# Antibody variants against a DUF1858 domain-containing protein

The target was a DUF1858 domain-containing protein from Planctomycetia: MMCDLDTSIPDWIIEHPETTRVFVDLGLDVHCGGKSLEYVCQHQGLSPPAVLQQLWAAVNQAAAQRTEPGSDN

The starting antibody Fv, numbered sequentially along each chain: VH: EVQLVQSGAEVKKPGESLKISCKGSGYDFTVYRIGWVRQMPGKGLEWMGYIQPYDSSTRYSEKFKVQVTISADKSISTAYLQWSSLKASDTAMYYCARMLSFGISPGNKVVWGQGTLVTVSS VL: DIVMTQTPLSLSVTPGQPASISCRSSQSVYDEDYGNILHWYLQKPGQSPQLLIYEASNRYSGVPDRFSGSGSGTDFTLKISRVEAEDVGVYYCMQTFDYPLTFGQGTKVEIK

Predicted complex (target, then binder):
Amino acid sequence: MMCDLDTSIPDWIIEHPETTRVFVDLGLDVHCGGKSLEYVCQHQGLSPPAVLQQLWAAVNQAAAQRTEPGSDN
Amino acid sequence: EVQLVQSGAEVKKPGESLKISCKGSGYDFTVYRIGWVRQMPGKGLEWMGYIQPYDSSTRYSEKFKVQVTISADKSISTAYLQWSSLKASDTAMYYCARMLSFGISPGNKVVWGQGTLVTVSS
Amino acid sequence: DIVMTQTPLSLSVTPGQPASISCRSSQSVYDEDYGNILHWYLQKPGQSPQLLIYEASNRYSGVPDRFSGSGSGTDFTLKISRVEAEDVGVYYCMQTFDYPLTFGQGTKVEIK
């Protein structure tokens, strides 16, 4: 599933559980299932593209760890 | 600690240019918007606009859109407010602030700079 | 633009007495997910504004419990149960529901 700025934070976490830490560290409301990531960022004073970049960085890092022999995530 | 530190007070003449600064520290400067607020002498607070330092995108209150420019240099964690030609009516205190935003959560601090007094007089 | 109207614009209060400040918005600032997107600030003489109440009724960190906020939609109230000398300053309501962000005119609170 391709998550983007139109995807809710709960759906981001369902598809990419590793993103939970990013949302918590940024102080974003992780329970707002009726609103897009973009909507929540704009309403909490965060830059949507900056947040999106951090989310994909976490996803890509976790993906790299899963392909290493002996990794346990 | 999250801090916003503004440049010092300015005394200027009409027609001069000015650029004042707001330096952020203690957090990822690129992720949060920086807003600017004007307070004319003896008057209330007026929101002027914001910048998103990540991509330098801005939003202005219509009242201020032609009068000032909001910019940022994310490499030094600094936002700016500037005038190309000051007027006496620009005399005011100017604040920068983080988290002038829709929702406020316990994990996100609301932070204001200390203010920059700009005096424009003949 | 959402116009925020404060009443009164000035209060002179005997120490220890209550104070009440009204803020009315020209349209609803209620969000179905976040509630009332209305905040109260105090600006003490010579200082930057400081947040007291966020989202109508939540006290910000470090704010004494003599401050309380209430209201919904378009009508909001800040109450100080017992005014103290350090409460002197100008109180602003602010909406961050929609752009441009707007403040009320301010209510100056003085001790008599």

All structures and binding effects here were predicted by computation, not measured in experiments.

1. After VH Y54W, G103H and S105H, predicted binding improved greatly. VH His103 packed against target His43 and Gln44, which glycine had only grazed, and made a backbone hydrogen bond with His43. VH Trp54 traded target Pro49 and Ala50 for Leu46 and Ser47, while VH His105 added contact with target Asp29. Filling the space beside the glycine may have helped, but no mutation was tested alone. This candidate became the reference, the design on which further mutations were built and judged.

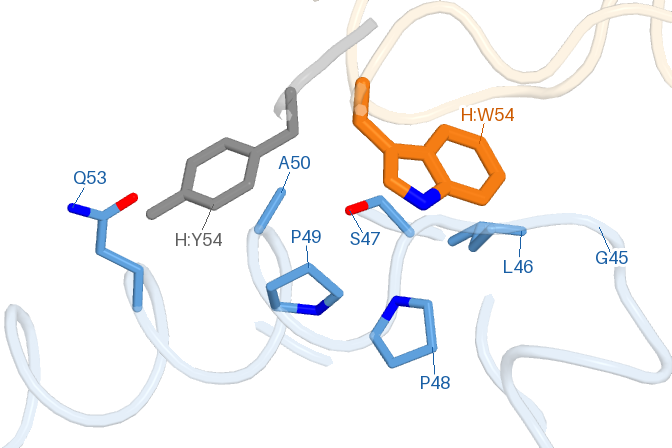
VH Y54W is shown with the old side chain in gray, the new one in orange, and target residues including Leu46, Ser47, Pro49 and Ala50 in blue. Only one of the repeated predictions is pictured each time, with dashes for its possible hydrogen bonds; the description keeps to bonds found in a majority of the models.

2. Where VH H103S and VL Y34Q were made, predicted affinity slipped. VH Ser103 hydrogen-bonded to target Gln44, and VL Gln34 to target Asp29, but the old rings' packing against target Tyr39, His43 and Gln44 was gone. The new polar bonds apparently did not repay that loss, and the reference stood.

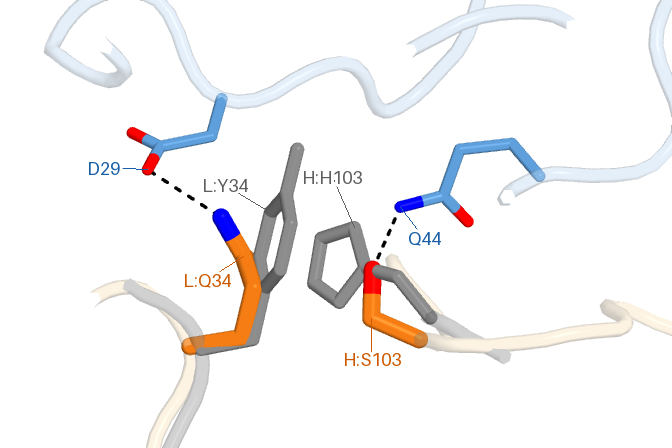
VL Y34Q and VH H103S appear with target Asp29 and Gln44, the old binder overlaid on the new pose.

3. With VH Y32F and W54Y, the binder was predicted to hold the target much more firmly. VH Phe32 gave up a hydrogen bond to the target's Leu26 backbone and packed against both Leu26 and Leu46, a natural setting for a nonpolar ring. The restored VH Tyr54 lay against target Pro49, Ala50 and Gln53, hydrogen-bonding to the last. Both mutations entered the reference.

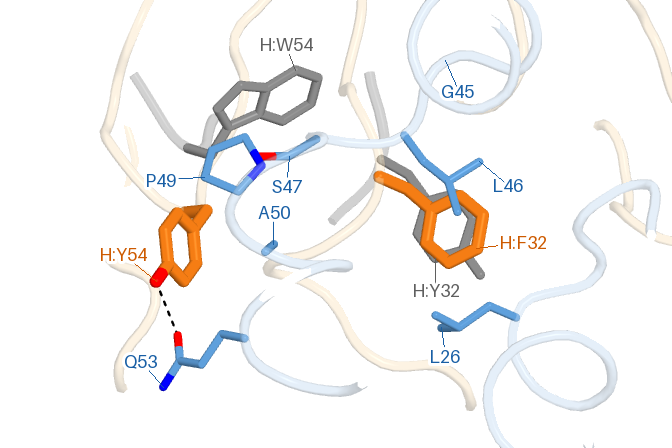
VH W54Y and Y32F are shown with target Leu26, Leu46, Pro49, Ala50 and Gln53.

4. Modelled binding after VH V31F, F32M and S101T deteriorated sharply. VH Phe31 reached target Ala50, Val51 and Gln54, and VH Thr101 added target Gly45. However, VH Met32 lost target Leu26, and the hydrogen bond from VH Asp28 to target Gln54 disappeared. The added bulk may have disturbed its neighbours. None was kept.

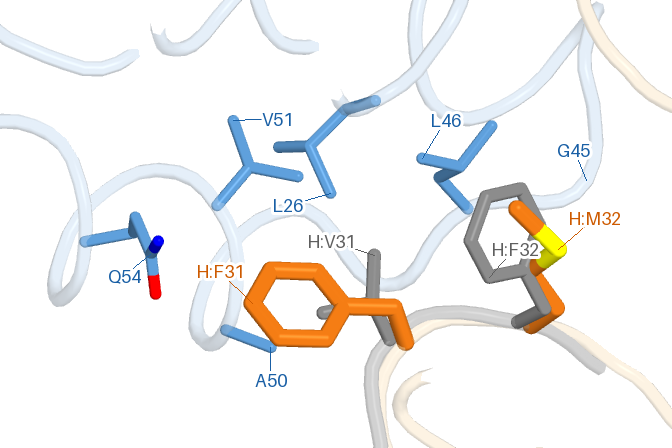
VH V31F and F32M appear beside target Leu26, Leu46, Val51 and Gln54.

5. Where VH F32Q, Q52W and Y54T were made, computed affinity fell steeply. VH Gln32 exchanged packing on target Leu26 for hydrogen bonds to the Gln44 and Gly45 backbone. VH Trp52 settled against target Ser47, but VH Thr54 scarcely reached the surface tyrosine had covered. Removing two well-seated rings was a plausible cause, and the reference stayed.

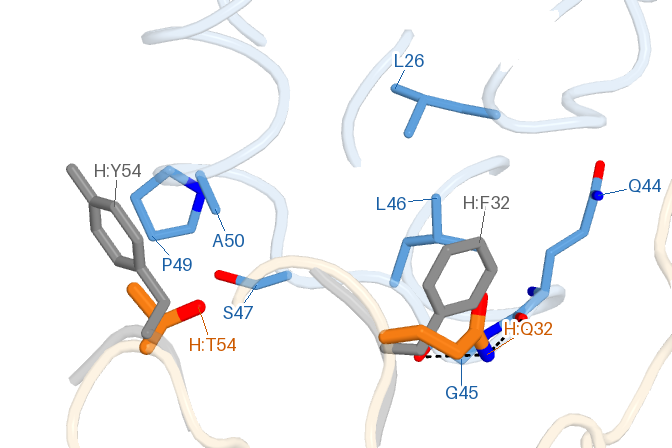
VH F32Q and Y54T are drawn with target Leu26, Gln44, Gly45, Pro49 and Ala50.

6. With VH F102K and H105S, the binder was expected to hold the target far less firmly. VH Lys102 still touched target His43 but lacked phenylalanine's backbone hydrogen bond to it, and VH His103 stopped packing there too. VH Ser105 swapped packing on target Asp29 and Gln44 for a bond to the Gly27 backbone. A looser fit around His43 may have mattered. The pair was dropped.

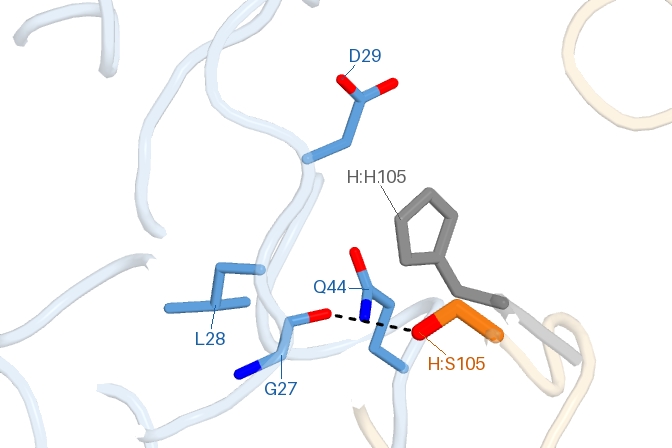
VH H105S is shown near target Gly27, Asp29 and Gln44.

7. Predicted binding after VH Y54I and G107N deteriorated greatly. VH Ile54 retained only target Ala50, losing Pro49 and Gln53, while VH Asn107, like glycine, merely brushed the target. The contacts pointed to tyrosine's missing ring and hydroxyl, although replacing a flexible glycine could also have been costly. The reference was unchanged.

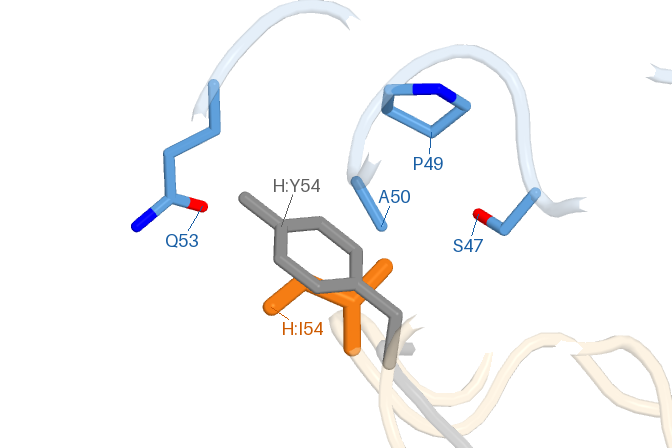
VH Y54I appears with target Ser47, Pro49, Ala50 and Gln53.

8. Where VH V31F, R33Y and S101T were made, modelled affinity dropped sharply. VH Tyr33 gained target Leu46 but lost arginine's hydrogen bond to the Gln42 backbone. As in candidate 4, VH Thr101 added target Gly45, VH Phe31 reached target Gln54, and VH Asp28 lost its bond there. The repetition suggested a shared problem without isolating it, and nothing was carried forward.

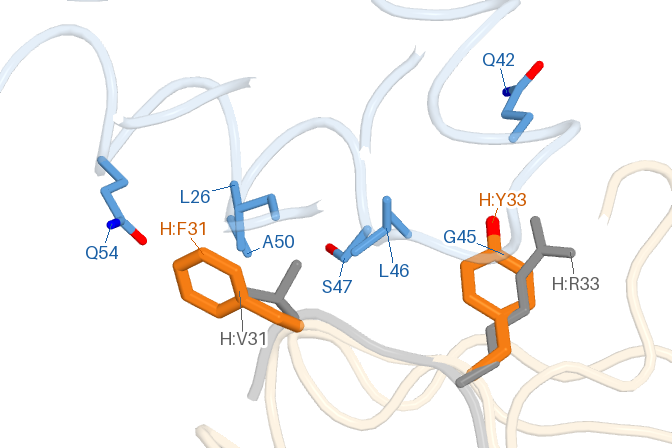
VH V31F and R33Y are drawn beside target Leu26, Gln42, Leu46 and Gln54.

9. With VH Q52M, VH H105S and VL Y34F, the binder was predicted to hold the target more firmly. VH Met52 packed against target Leu46 and Ser47, which glutamine had hardly met. VL Phe34 added target Cys32 to its Tyr39 and His43 contacts. Both plausibly improved the nonpolar fit. VH Ser105 hydrogen-bonded to target Gly27 and Gln44, and its presence here cast suspicion on F102K in candidate 6. This candidate became the reference.

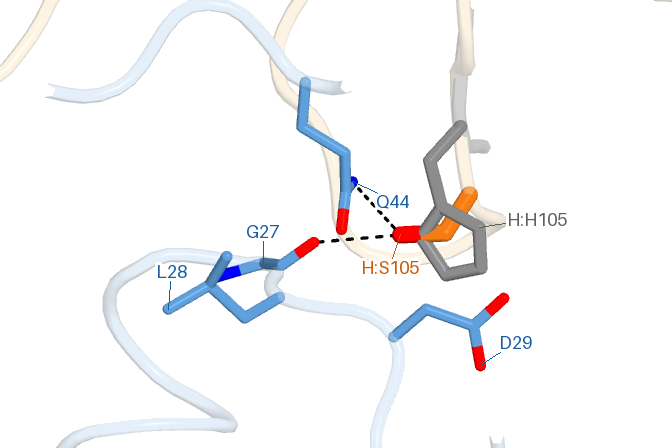
VH H105S is pictured with target Gly27, Leu28, Asp29 and Gln44.

10. Computed binding after VH R33Y, VH G107D and VL D33P deteriorated severely. VH Tyr33 gained target Leu46 and VH Asp107 met target Gly27. VL Pro33, however, could form neither aspartate's salt bridge to target Lys35 nor its hydrogen bond to Tyr39. Those losses probably contributed, and the reference stood.

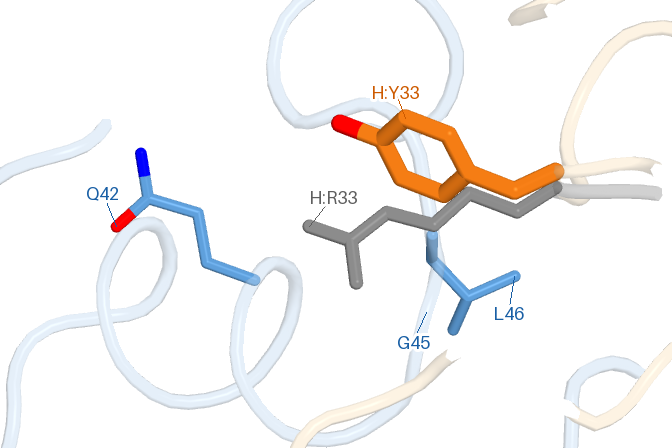
VH R33Y is shown beside target Gln42, Gly45 and Leu46.

11. Where VH F32H, VL F34Y and VL F97Y were made, predicted affinity slipped. VH His32 lost target Leu26 and VL Tyr34 lost target Cys32, while VL position 97 made no lasting contact with either ring. More polar rings seemed less suited to these nonpolar partners. None was retained.

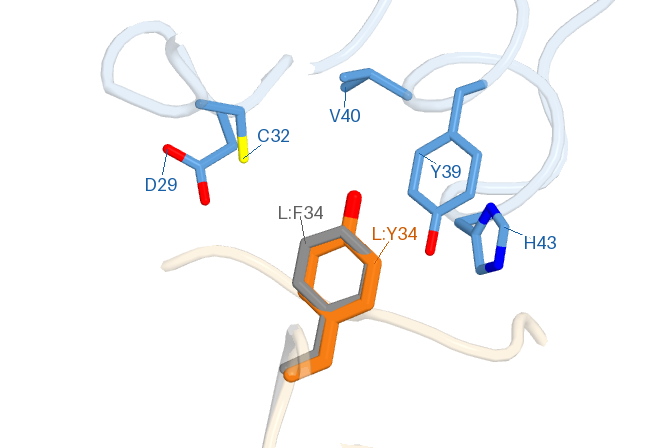
VL F34Y appears with target Cys32, Tyr39 and His43.

12. With VH H103Q and VL F34V, the modelled binder held the target much less firmly. VH Gln103 preserved the contacts with target His43 and Gln44 but not the hydrogen bond to Asp29. VL Val34 appeared too short for its site, losing target Cys32 and Tyr39 and only skimming His43. The reference stayed.

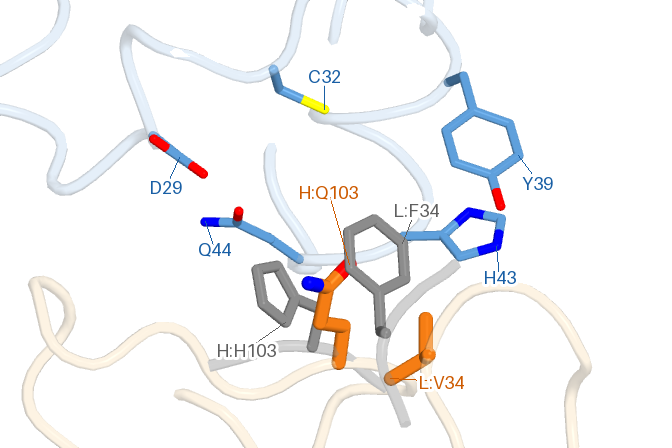
VH H103Q and VL F34V are drawn with target Asp29, Cys32, Tyr39 and His43.

13. Predicted binding after VH F32Y, M52F and F102K deteriorated greatly. All three positions kept their contacts, VH Tyr32 added a bond to the target's Leu26 backbone, and VH Phe52 added target Gly45. VH Tyr54 lost target Ser47, but the contacts did not explain so large a fall. The candidate was set aside.

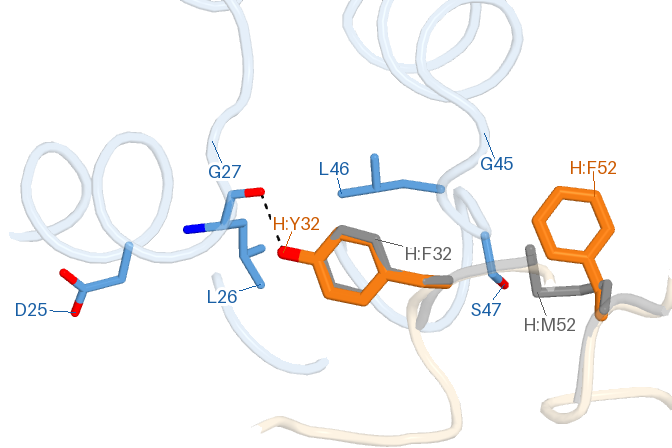
VH F32Y and M52F appear beside target Leu26, Gly45, Leu46 and Ser47.

14. Where VH F32Y, VH H103D and VL F97Y were made, computed affinity fell steeply. VH Asp103 put a negative charge beside target Asp29, where histidine had made a hydrogen bond, so repulsion was a likely contributor. VH Tyr32 again bonded to target Leu26, and VL Tyr97 found no stable partner. The reference was unchanged.

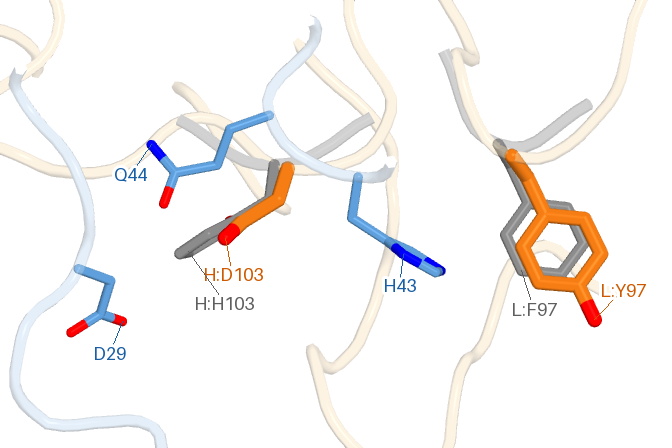
VH H103D and VL F97Y are shown with target Asp29, His43 and Gln44.

15. With VH V31M, VH F32I and VL F34P, the binder was expected to hold the target far less firmly. VH Met31 spread onto target Leu26, Val51 and Gln54, but VH Ile32 lost Leu26 and VL Pro34 had no steady contact at all. The two missing rings probably outweighed the added reach. Nothing was kept.

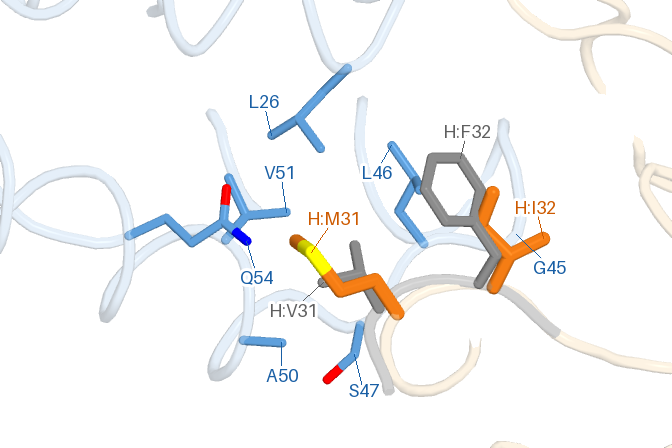
VH V31M and F32I are pictured with target Leu26, Leu46, Val51 and Gln54.

16. Modelled binding after VH S101G and G107N deteriorated. VH Gly101 lost serine's packing against target Gln44, and VH Asn107 remained at the fringe of the interface. The lost contact or altered loop flexibility could have been responsible, and the reference stood.

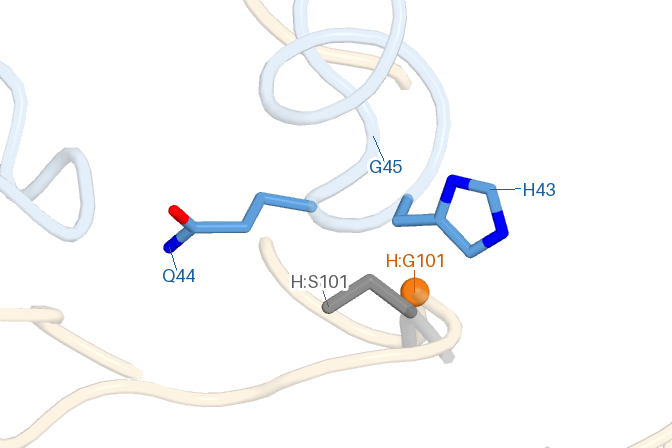
VH S101G appears near target His43, Gln44 and Gly45.

17. Where VH S101N, F102T and H103Y were made, predicted affinity slipped. VH Asn101 added a bond to the target's Gln44 backbone, and VH Tyr103 kept histidine's partners. VH Thr102 replaced ring packing on target His43 with another hydrogen bond, possibly a poor exchange. These mutations were not adopted.

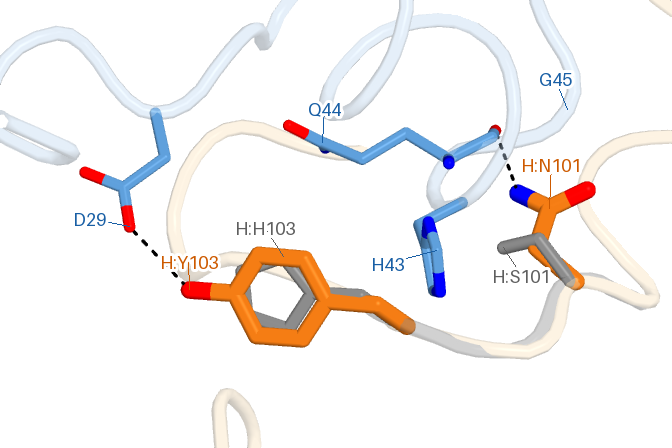
VH H103Y and S101N are drawn with target Asp29, His43 and Gln44.

Candidate 9 was the best overall, with a confidently modelled interface and far better predicted binding than the start. Its net mutations were VH Y32F, Q52M and G103H, plus VL Y34F: VH: EVQLVQSGAEVKKPGESLKISCKGSGYDFTVFRIGWVRQMPGKGLEWMGYIMPYDSSTRYSEKFKVQVTISADKSISTAYLQWSSLKASDTAMYYCARMLSFHISPGNKVVWGQGTLVTVSS VL: DIVMTQTPLSLSVTPGQPASISCRSSQSVYDEDFGNILHWYLQKPGQSPQLLIYEASNRYSGVPDRFSGSGSGTDFTLKISRVEAEDVGVYYCMQTFDYPLTFGQGTKVEIK

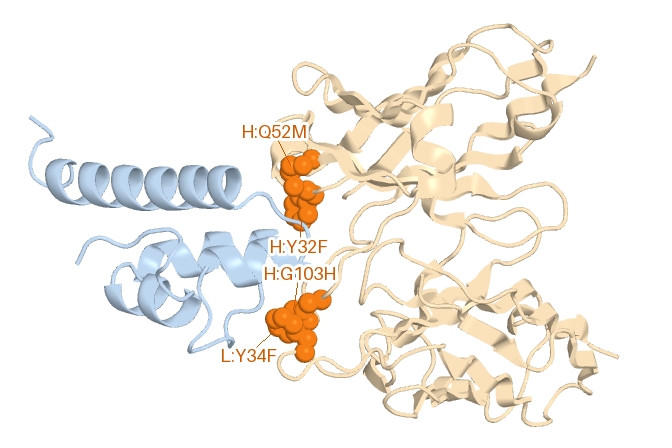
The whole final complex is shown with the target in pale blue, the binder in pale orange, and side chains that differ from the start as orange spheres.

The predictions favored a cluster of rings around target His43: VH Phe102, VH His103, which also bonded to target Asp29, and VL Phe34, which also covered target Cys32 and Tyr39. They favored nonpolar side chains at the target's leucines, with VH Phe32 on Leu26 and Leu46 and VH Met52 on Leu46. VH Tyr54 supplied a ring for target Pro49 and Ala50 and a hydrogen bond to Gln53. Polar support came from VL Asp33 at target Lys35, VH Asp28 at target Gln54, and VH Ser101, Ser105 and Asn108 around target Gln44.

Because mutations came in groups, each preference remained an inference. The predictions argued against bulk at VH 31, tyrosine at VH 33, lysine at VH 102, an acid at VH 103, replacing VH Gly107, and proline at VL 33 or 34. Candidates that exchanged an interface ring for a non-aromatic side chain consistently fared worse, even when they gained hydrogen bonds.